# Tuning a nanobody against acetylglutamate kinase

The target is acetylglutamate kinase from Bacillota: MYNSNYANENICYTYNQIQLINEFRKLWEQHIMWTRSFIISLVNDLGDLDPVTTRLLRNPTDFANSLRPFYGNEKAAKFEQLLKDHLLIASQLVTAAKKGDTQAVDSLRKKWYENADQIAMFLAQINPYWNQQTWQMMLYEHLKLVENEAVTRISGQYNENVSLFDSMEKQALAMADQMSYGIINQFYIQ

The starting nanobody, numbered sequentially along its chain: QVQLVESGGGPVEAGGSLRLSCAASGRIDESYSLAWFRQAPGKEREFLSVLNGFLNRTSIADSVKGRFTMSRDPAKITVYLQMNGLKPEDTAVYYCAAYDVYNTLEDVRNGEYLDWGQGTQVTVSS

A model of the two together, with the target as the first chain:
Amino acid sequence: MYNSNYANENICYTYNQIQLINEFRKLWEQHIMWTRSFIISLVNDLGDLDPVTTRLLRNPTDFANSLRPFYGNEKAAKFEQLLKDHLLIASQLVTAAKKGDTQAVDSLRKKWYENADQIAMFLAQINPYWNQQTWQMMLYEHLKLVENEAVTRISGQYNENVSLFDSMEKQALAMADQMSYGIINQFYIQ
Amino acid sequence: QVQLVESGGGPVEAGGSLRLSCAASGRIDESYSLAWFRQAPGKEREFLSVLNGFLNRTSIADSVKGRFTMSRDPAKITVYLQMNGLKPEDTAVYYCAAYDVYNTLEDVRNGEYLDWGQGTQVTVSS
Repeated sequence: MYNSNYANENICYTYNQIQLINEFRKLWEQHIMWTRSFIISLVNDLGDLDPVTTRLLRNPTDFANSLRPFYGNEKAAKFEQLLKDHLLIASQLVTAAKKGDTQAVDSLRKKWYENADQIAMFLAQINPYWNQQTWQMMLYEHLKLVENEAVTRISGQYNENVSLFDSMEKQALAMADQMSYGIINQFYIQ
Repeated sequence: QVQLVESGGGPVEAGGSLRLSCAASGRIDESYSLAWFRQAPGKEREFLSVLNGFLNRTSIADSVKGRFTMSRDPAKITVYLQMNGLKPEDTAVYYCAAYDVYNTLEDVRNGEYLDWGQGTQVTVSS
């Protein structure tokens, strides 16, 4: 059992709980790291764009594989598709932003936030510990950070671009912890 | 499953042009990749070009660069191979293939999500 250092809070996690927490932290970290790698390669026309894209697109499948033991094939496949759509819209938005096509960016941003709404709604439907409004707010913050990452990369604001990732990582790990805590509580993981 | 139907092949004289089509249907969307291959008699299948559906980018093999170009119809899942300056050595069966870019590298290497069309014959006379 690992103990928290927080005053007035005596939290002990089991090995199984820590493994689940670690698994989702890895998945969300890989999500933002491969997204960053993708944006860099896409914006700068790097020769590794194709393999970076393939690796990024494994991330929805990896999420689905981690969810499947708890939620079954149908629900895991639904989340996988929602996350694939999220990445497709992101790719289209960054491409439009690189071209300076502001009308396309505005249209794609609306689709992107609608996709986030669908993810939040789906998560709330399958786990009562996953609050829909909380997930919507977290996903909206995530989308805003990713768009700022793309914009700062395109405009050559590299110090701000690199600094943004610390914020994105903290935010992504908060989403990871919400996801794993919801599973721990719903399924009584001990 | 994905169904692929190639068309537009046939006989053509050296120096001539042909435009091949591949219409895709079934469980496929705009993020799928579509590729052209060819196989001459007694030879192994040769990669020619690919449209990466996720990135909406094309690439083409060096052996046919400058003579062949690939394009797509944005209104439907259809890709084209425009072949110019045809030579007798271009005589082959031309195949369309599809794969989901979302699949793992091992899945792609094993061919588990690679769907093939029936092929269309191109015969270039000298």

Every structure and outcome here is a computational prediction, and none has been confirmed by experiment.

## 1. F54G and Y102E

The nanobody takes F54G in CDR2 and Y102E in CDR3, and ranks worse than the start. Two aromatic rings give way to a glycine and an acid. Neither design has a reliable pose, so contacts cannot explain the difference. The start remains the incumbent, the best design so far.

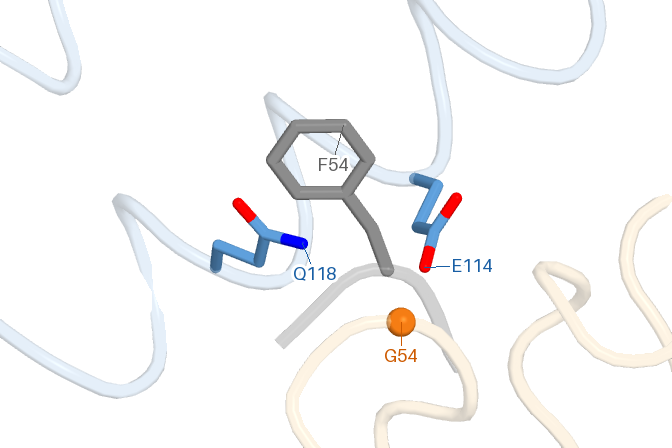
F54G near target E114 and Q118, with the old binder laid onto the new pose; the old side chain is gray, the new residue orange and the target blue. These views use one predicted model apiece and draw its polar contacts as dashes; only those that persist from model to model count as bonds in the text.

## 2. L55T and T104D

With L55T in CDR2 and T104D in CDR3, predicted affinity increases sharply. A credible pose emerges: T55 rests against target F38 and L49, while D104 touches target T54 and hydrogen-bonds to it. The compact threonine may fit that hydrophobic patch better than leucine, but either mutation could be responsible. Both carry forward.

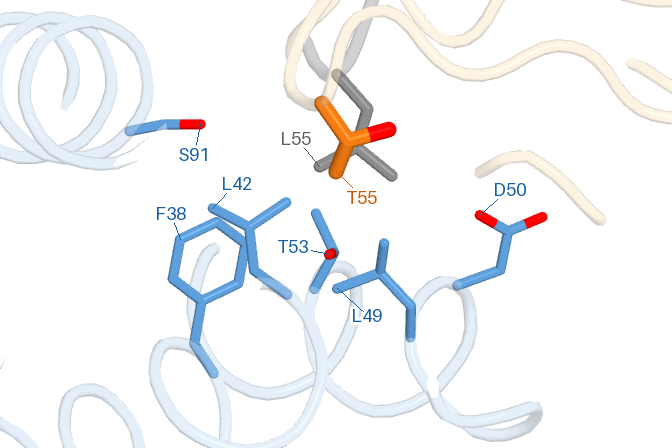
L55T among target F38, L42, L49 and T53.

## 3. E30Q and F54L

Pairing E30Q in CDR1 with F54L brings a large predicted loss. In the incumbent, E30 forms a salt bridge with target K111 and a hydrogen bond with target Q92. F54 nestles among target F38, T53, L57, L87, L88 and S91. Glutamine removes the charge and leucine probably underfills the pocket, and the mutant has no dependable pose.

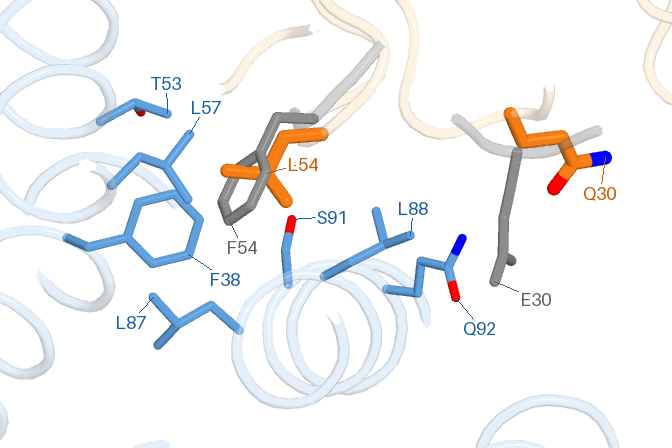
F54L and E30Q with target F38, L57, L87, L88 and Q92.

## 4. T55L, Y99L, L105G and E112D

This mutant combines the reversion T55L with Y99L, L105G and E112D in CDR3, and scores below the incumbent. Its placement becomes uncertain. Beforehand, T55 touches target F38 and L49, and L105 lies against target D50. Y99 and E112 have no consistent partners, making positions 55 and 105 the likelier causes.

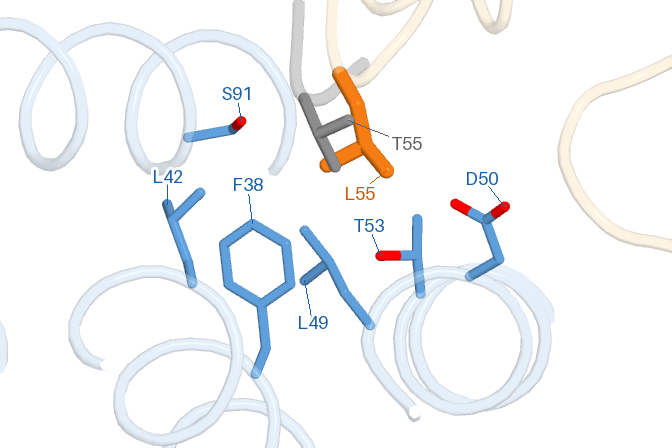
T55L beside target F38, L42, L49 and D50.

## 5. R57V, V101Q, Y102D and R109K

R57V in CDR2, together with V101Q, Y102D and R109K in CDR3, is predicted to bind far worse. No clear pose survives.

The incumbent's R57 pairs with target D45 and hydrogen-bonds to the backbone of target L42, and valine's side chain can do neither. Y102 leans on target L57, K84 and L88 and hydrogen-bonds to target D85, which an aspartate might repel. V101 only grazes target L57, while R109 forms a salt bridge with target D50. The individual effects cannot be separated.

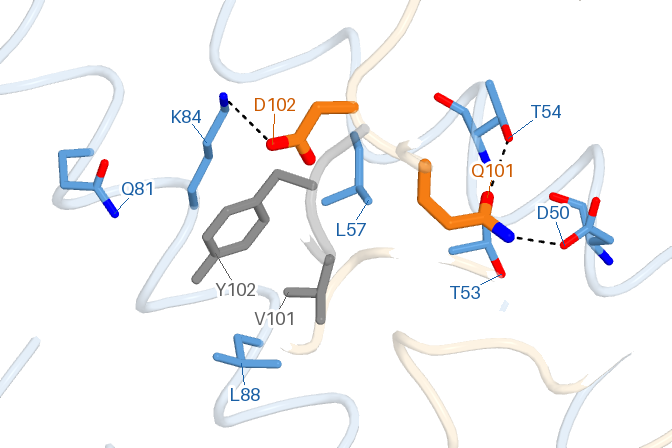
Y102D and V101Q near target L57, Q81, K84 and L88.

## 6. F54W, D104F, L105V and R109K

Predicted affinity decreases steeply with F54W, D104F, L105V and R109K, and the pose is again unresolved. Tryptophan may be too bulky for the pocket that F54 fills, and phenylalanine cannot reproduce D104's hydrogen bond to target T54. The other two mutations alter residues that contact target D50.

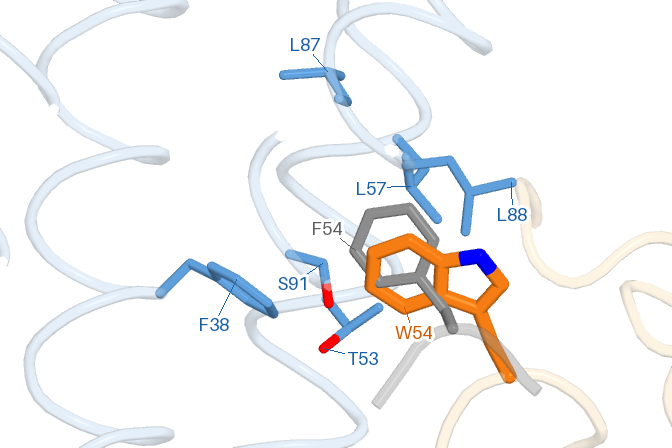
F54W among target F38, T53, L57, L87, L88 and S91.

## 7. E30G, L34M, T55L and R109K

The mutant carrying E30G, L34M, T55L and R109K ranks far worse and cannot be placed reliably. Glycine removes the acid that reaches target Q92 and K111, leucine returns beside target F38 and L49, and lysine replaces the arginine paired with target D50. L34, in CDR1, has no regular target contact to lose.

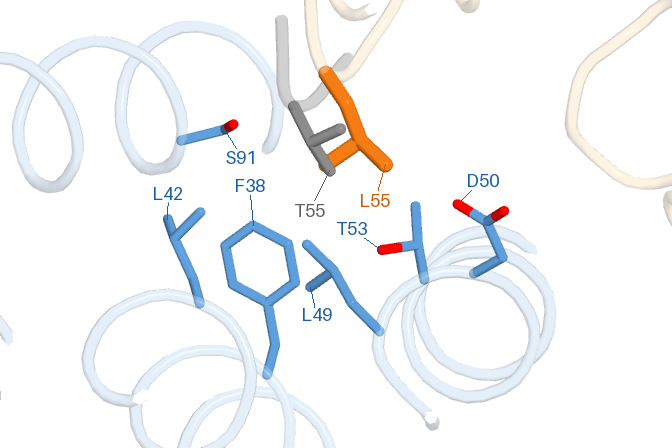
T55L with target F38, L49, T53 and S91.

## 8. R57H, S59D, Y102V and L105R

Together, R57H, S59D, Y102V and L105R score far below the incumbent, with no trustworthy pose. Histidine is shorter than arginine and mostly neutral, so it is probably a poor partner for target D45. Valine lacks the ring and hydroxyl that Y102 presents to target L88 and D85. The remaining mutations add charges at position 105, beside target D50, and at the previously unengaged position 59 in CDR2.

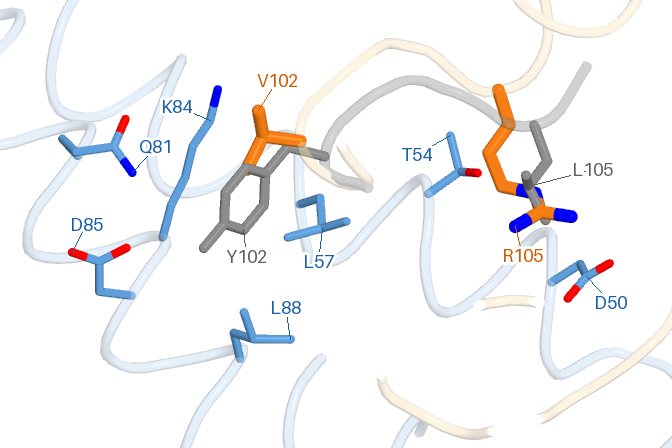
Y102V and L105R, laid onto the earlier design's pose, near target D50, K84, D85 and L88.

## 9. S31K

S31K alone, in CDR1, is predicted to bind better. Serine makes no lasting contact here, whereas the longer, positively charged lysine forms a salt bridge with target D85. With only one mutation involved, that ion pair is the likely explanation. This mutant becomes the incumbent.

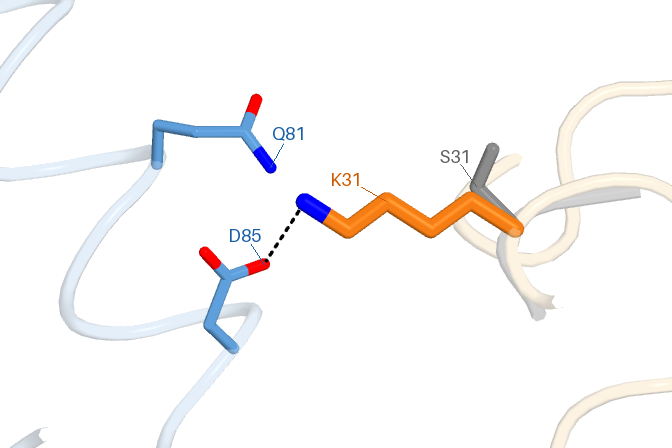
S31K with target Q81 and D85.

## 10. T55I, N56G, Y99F and N103Q

T55I, N56G, Y99F and N103Q leave predicted affinity essentially unchanged. Isoleucine keeps the contacts with target F38 and L49 and adds target L42, but the binder's R57 slips off target L49, perhaps cancelling any benefit. The other three positions have no stable contacts before or after. The incumbent stays.

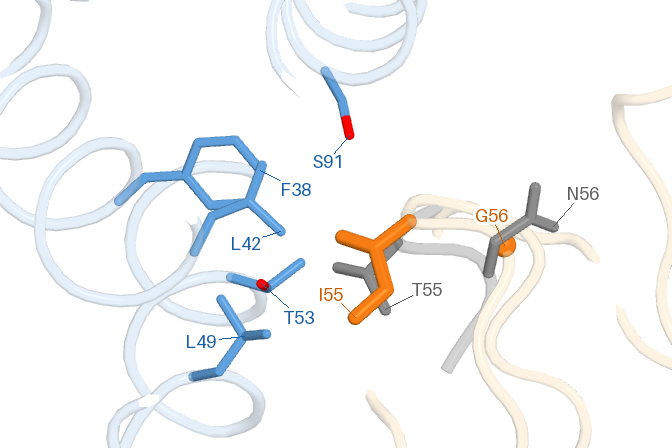
T55I and N56G near target F38, L42 and L49.

## 11. T58I and N110R

T58I in CDR2 and N110R in CDR3 yield a predicted gain. Neither position consistently touches the target in either design, so the contacts offer no explanation. Both mutations join the incumbent.

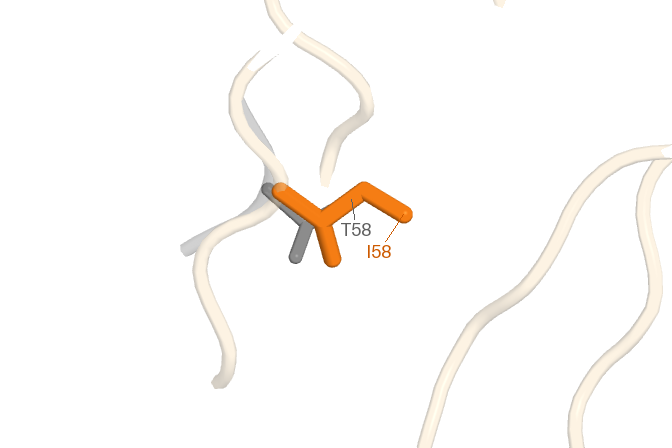
T58I, with no target residue close enough to draw.

## 12. R57Y

On its own, R57Y ranks worse. Tyrosine keeps the hydrogen bond to target L42's backbone, lies against target L42 and L49, and hydrogen-bonds to target D45 and K98. It even removes a positive charge that sits close to that lysine. What it gives up is the salt bridge with target D45, suggesting that this ion pair is worth more than the added contacts.

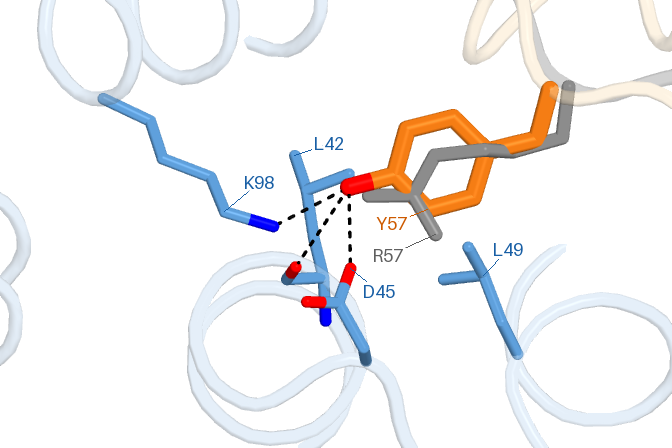
R57Y with target L42, D45, L49 and K98.

## 13. I28T and G53R

With I28T in CDR1 and G53R in CDR2, the mutant scores about level with the incumbent and is not kept. Position 28 stays unengaged, and position 53 only brushes target L88 as either glycine or arginine. Elsewhere, T55 gains contact with target T53, while N52 loses its hydrogen bond to target D50.

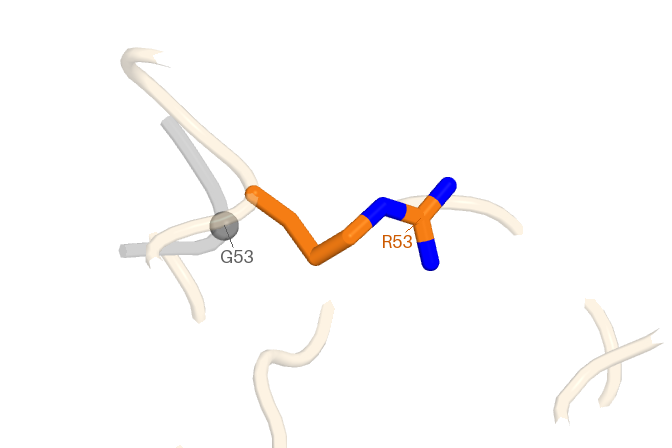
G53R, with no target residue near enough to show.

## 14. E30D and Y102R

E30D plus Y102R produces a large predicted loss and an uncertain pose. Aspartate keeps E30's charge but may be too short to reach target K111. Arginine replaces a ring that sits against target K84 and L88 and hydrogen-bonds through its hydroxyl to target D85. Either change could account for the result.

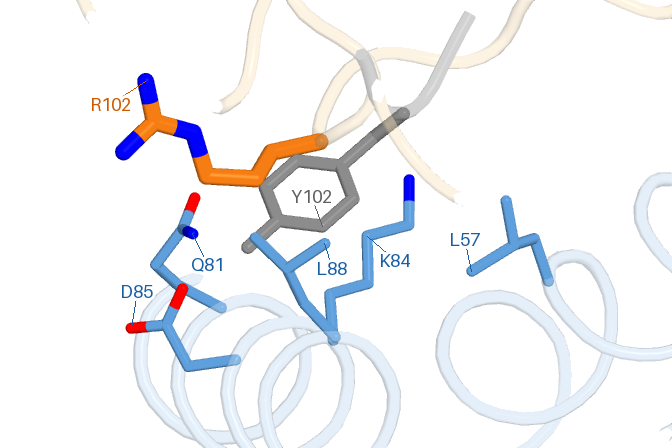
Y102R near target L57, K84, D85 and L88.

## 15. I28T, N56G, S59R and R109K

Predicted affinity increases with I28T, N56G, S59R and R109K. The salt bridge to target D50 changes hands: position 109 lets go, and the new R59 takes it up from CDR2. G56 gives up a faint touch on target T95, T28 has no steady partner, and T55 gains contact with target T53.

The acid may be better approached from position 59, though no mutant tests that alone. All four mutations carry forward, including R109K, whose earlier appearances were all in losing combinations.

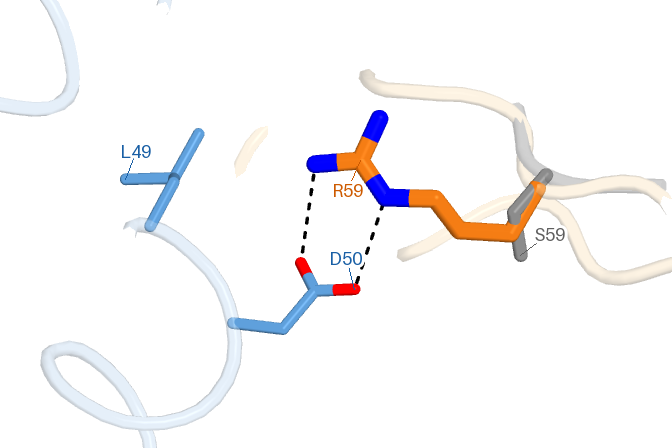
S59R with target L49 and D50.

## 16. Y102R

Y102R by itself is predicted to bind far worse, and the complex loses its well-defined pose. Arginine could in principle pair with target D85, but it removes the aromatic surface against target K84 and L88 and may be repelled by that lysine. This fits the losses in mutants with glutamate, aspartate or valine here, all of which also lack the ring.

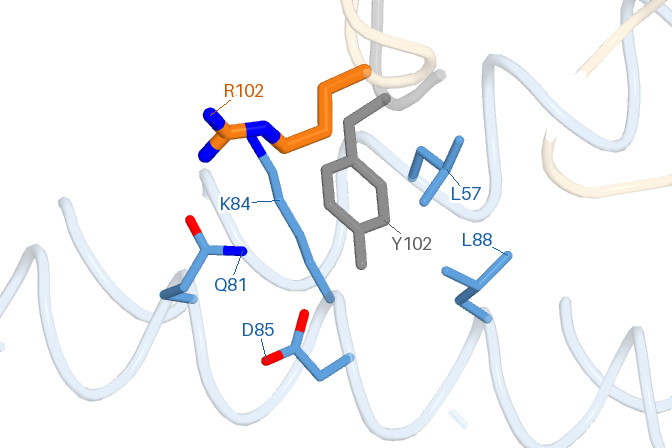
Y102R, laid onto the earlier design's pose, with target K84, D85 and L88.

## 17. K31Y and T55S

The combination of K31Y and T55S ranks far worse. Tyrosine reaches target L88 but trades the salt bridge with target D85 for a hydrogen bond. Serine, lacking threonine's methyl group, keeps target L49 and loses target T53. The disruption also spreads, with E30 releasing target Q92 and K111, and N52 releasing target D50. Neither mutation can be blamed alone.

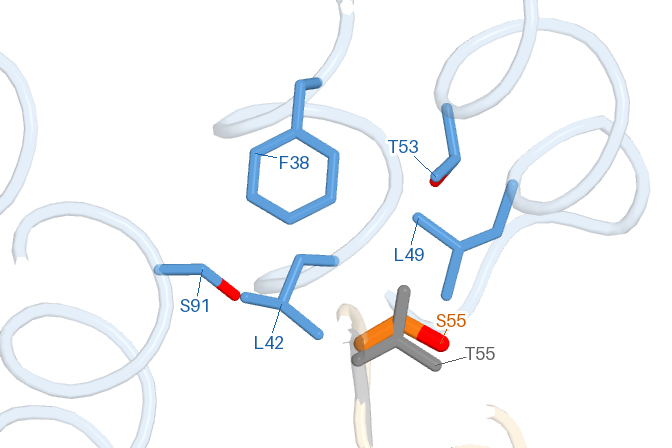
T55S among target F38, L42, L49 and T53.

## The resulting design

Mutant 15 is the best overall and is predicted to bind far better than the start, in a confidently modelled pose. It carries I28T, S31K, L55T, N56G, T58I, S59R, T104D, R109K and N110R.

Its sequence: QVQLVESGGGPVEAGGSLRLSCAASGRTDEKYSLAWFRQAPGKEREFLSVLNGFTGRIRIADSVKGRFTMSRDPAKITVYLQMNGLKPEDTAVYYCAAYDVYNDLEDVKRGEYLDWGQGTQVTVSS

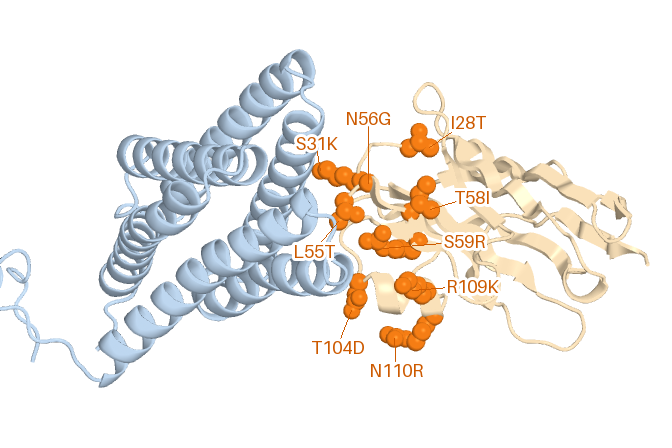
The whole final complex, with the target pale blue, the binder pale orange and side chains that differ from the start as orange spheres.

## What this target wants

The predictions favor an aromatic core with complementary charges around it. The binder's F54 fills the pocket lined by target F38, T53, L57, L87, L88 and S91. Y102 covers target K84 and L88 while hydrogen-bonding to target D85. Position 55 appears to suit a beta-branched residue beside target L49: threonine is kept, and isoleucine is tolerated in one combination.

Around that core, the favored salt bridges join E30 to target K111, K31 to target D85, R57 to target D45 and R59 to target D50. Single mutations support the choices at 31 and 57 most directly. N52 and D104 add hydrogen bonds to target D50 and T54 respectively, and L105 rests against target D50.

The predictions argue against arginine at 102 and against trading R57's charge for tyrosine's extra contacts. Replacing F54, shortening or neutralizing E30, and placing leucine or serine at 55 also look unfavorable, although that evidence comes only from combined mutations.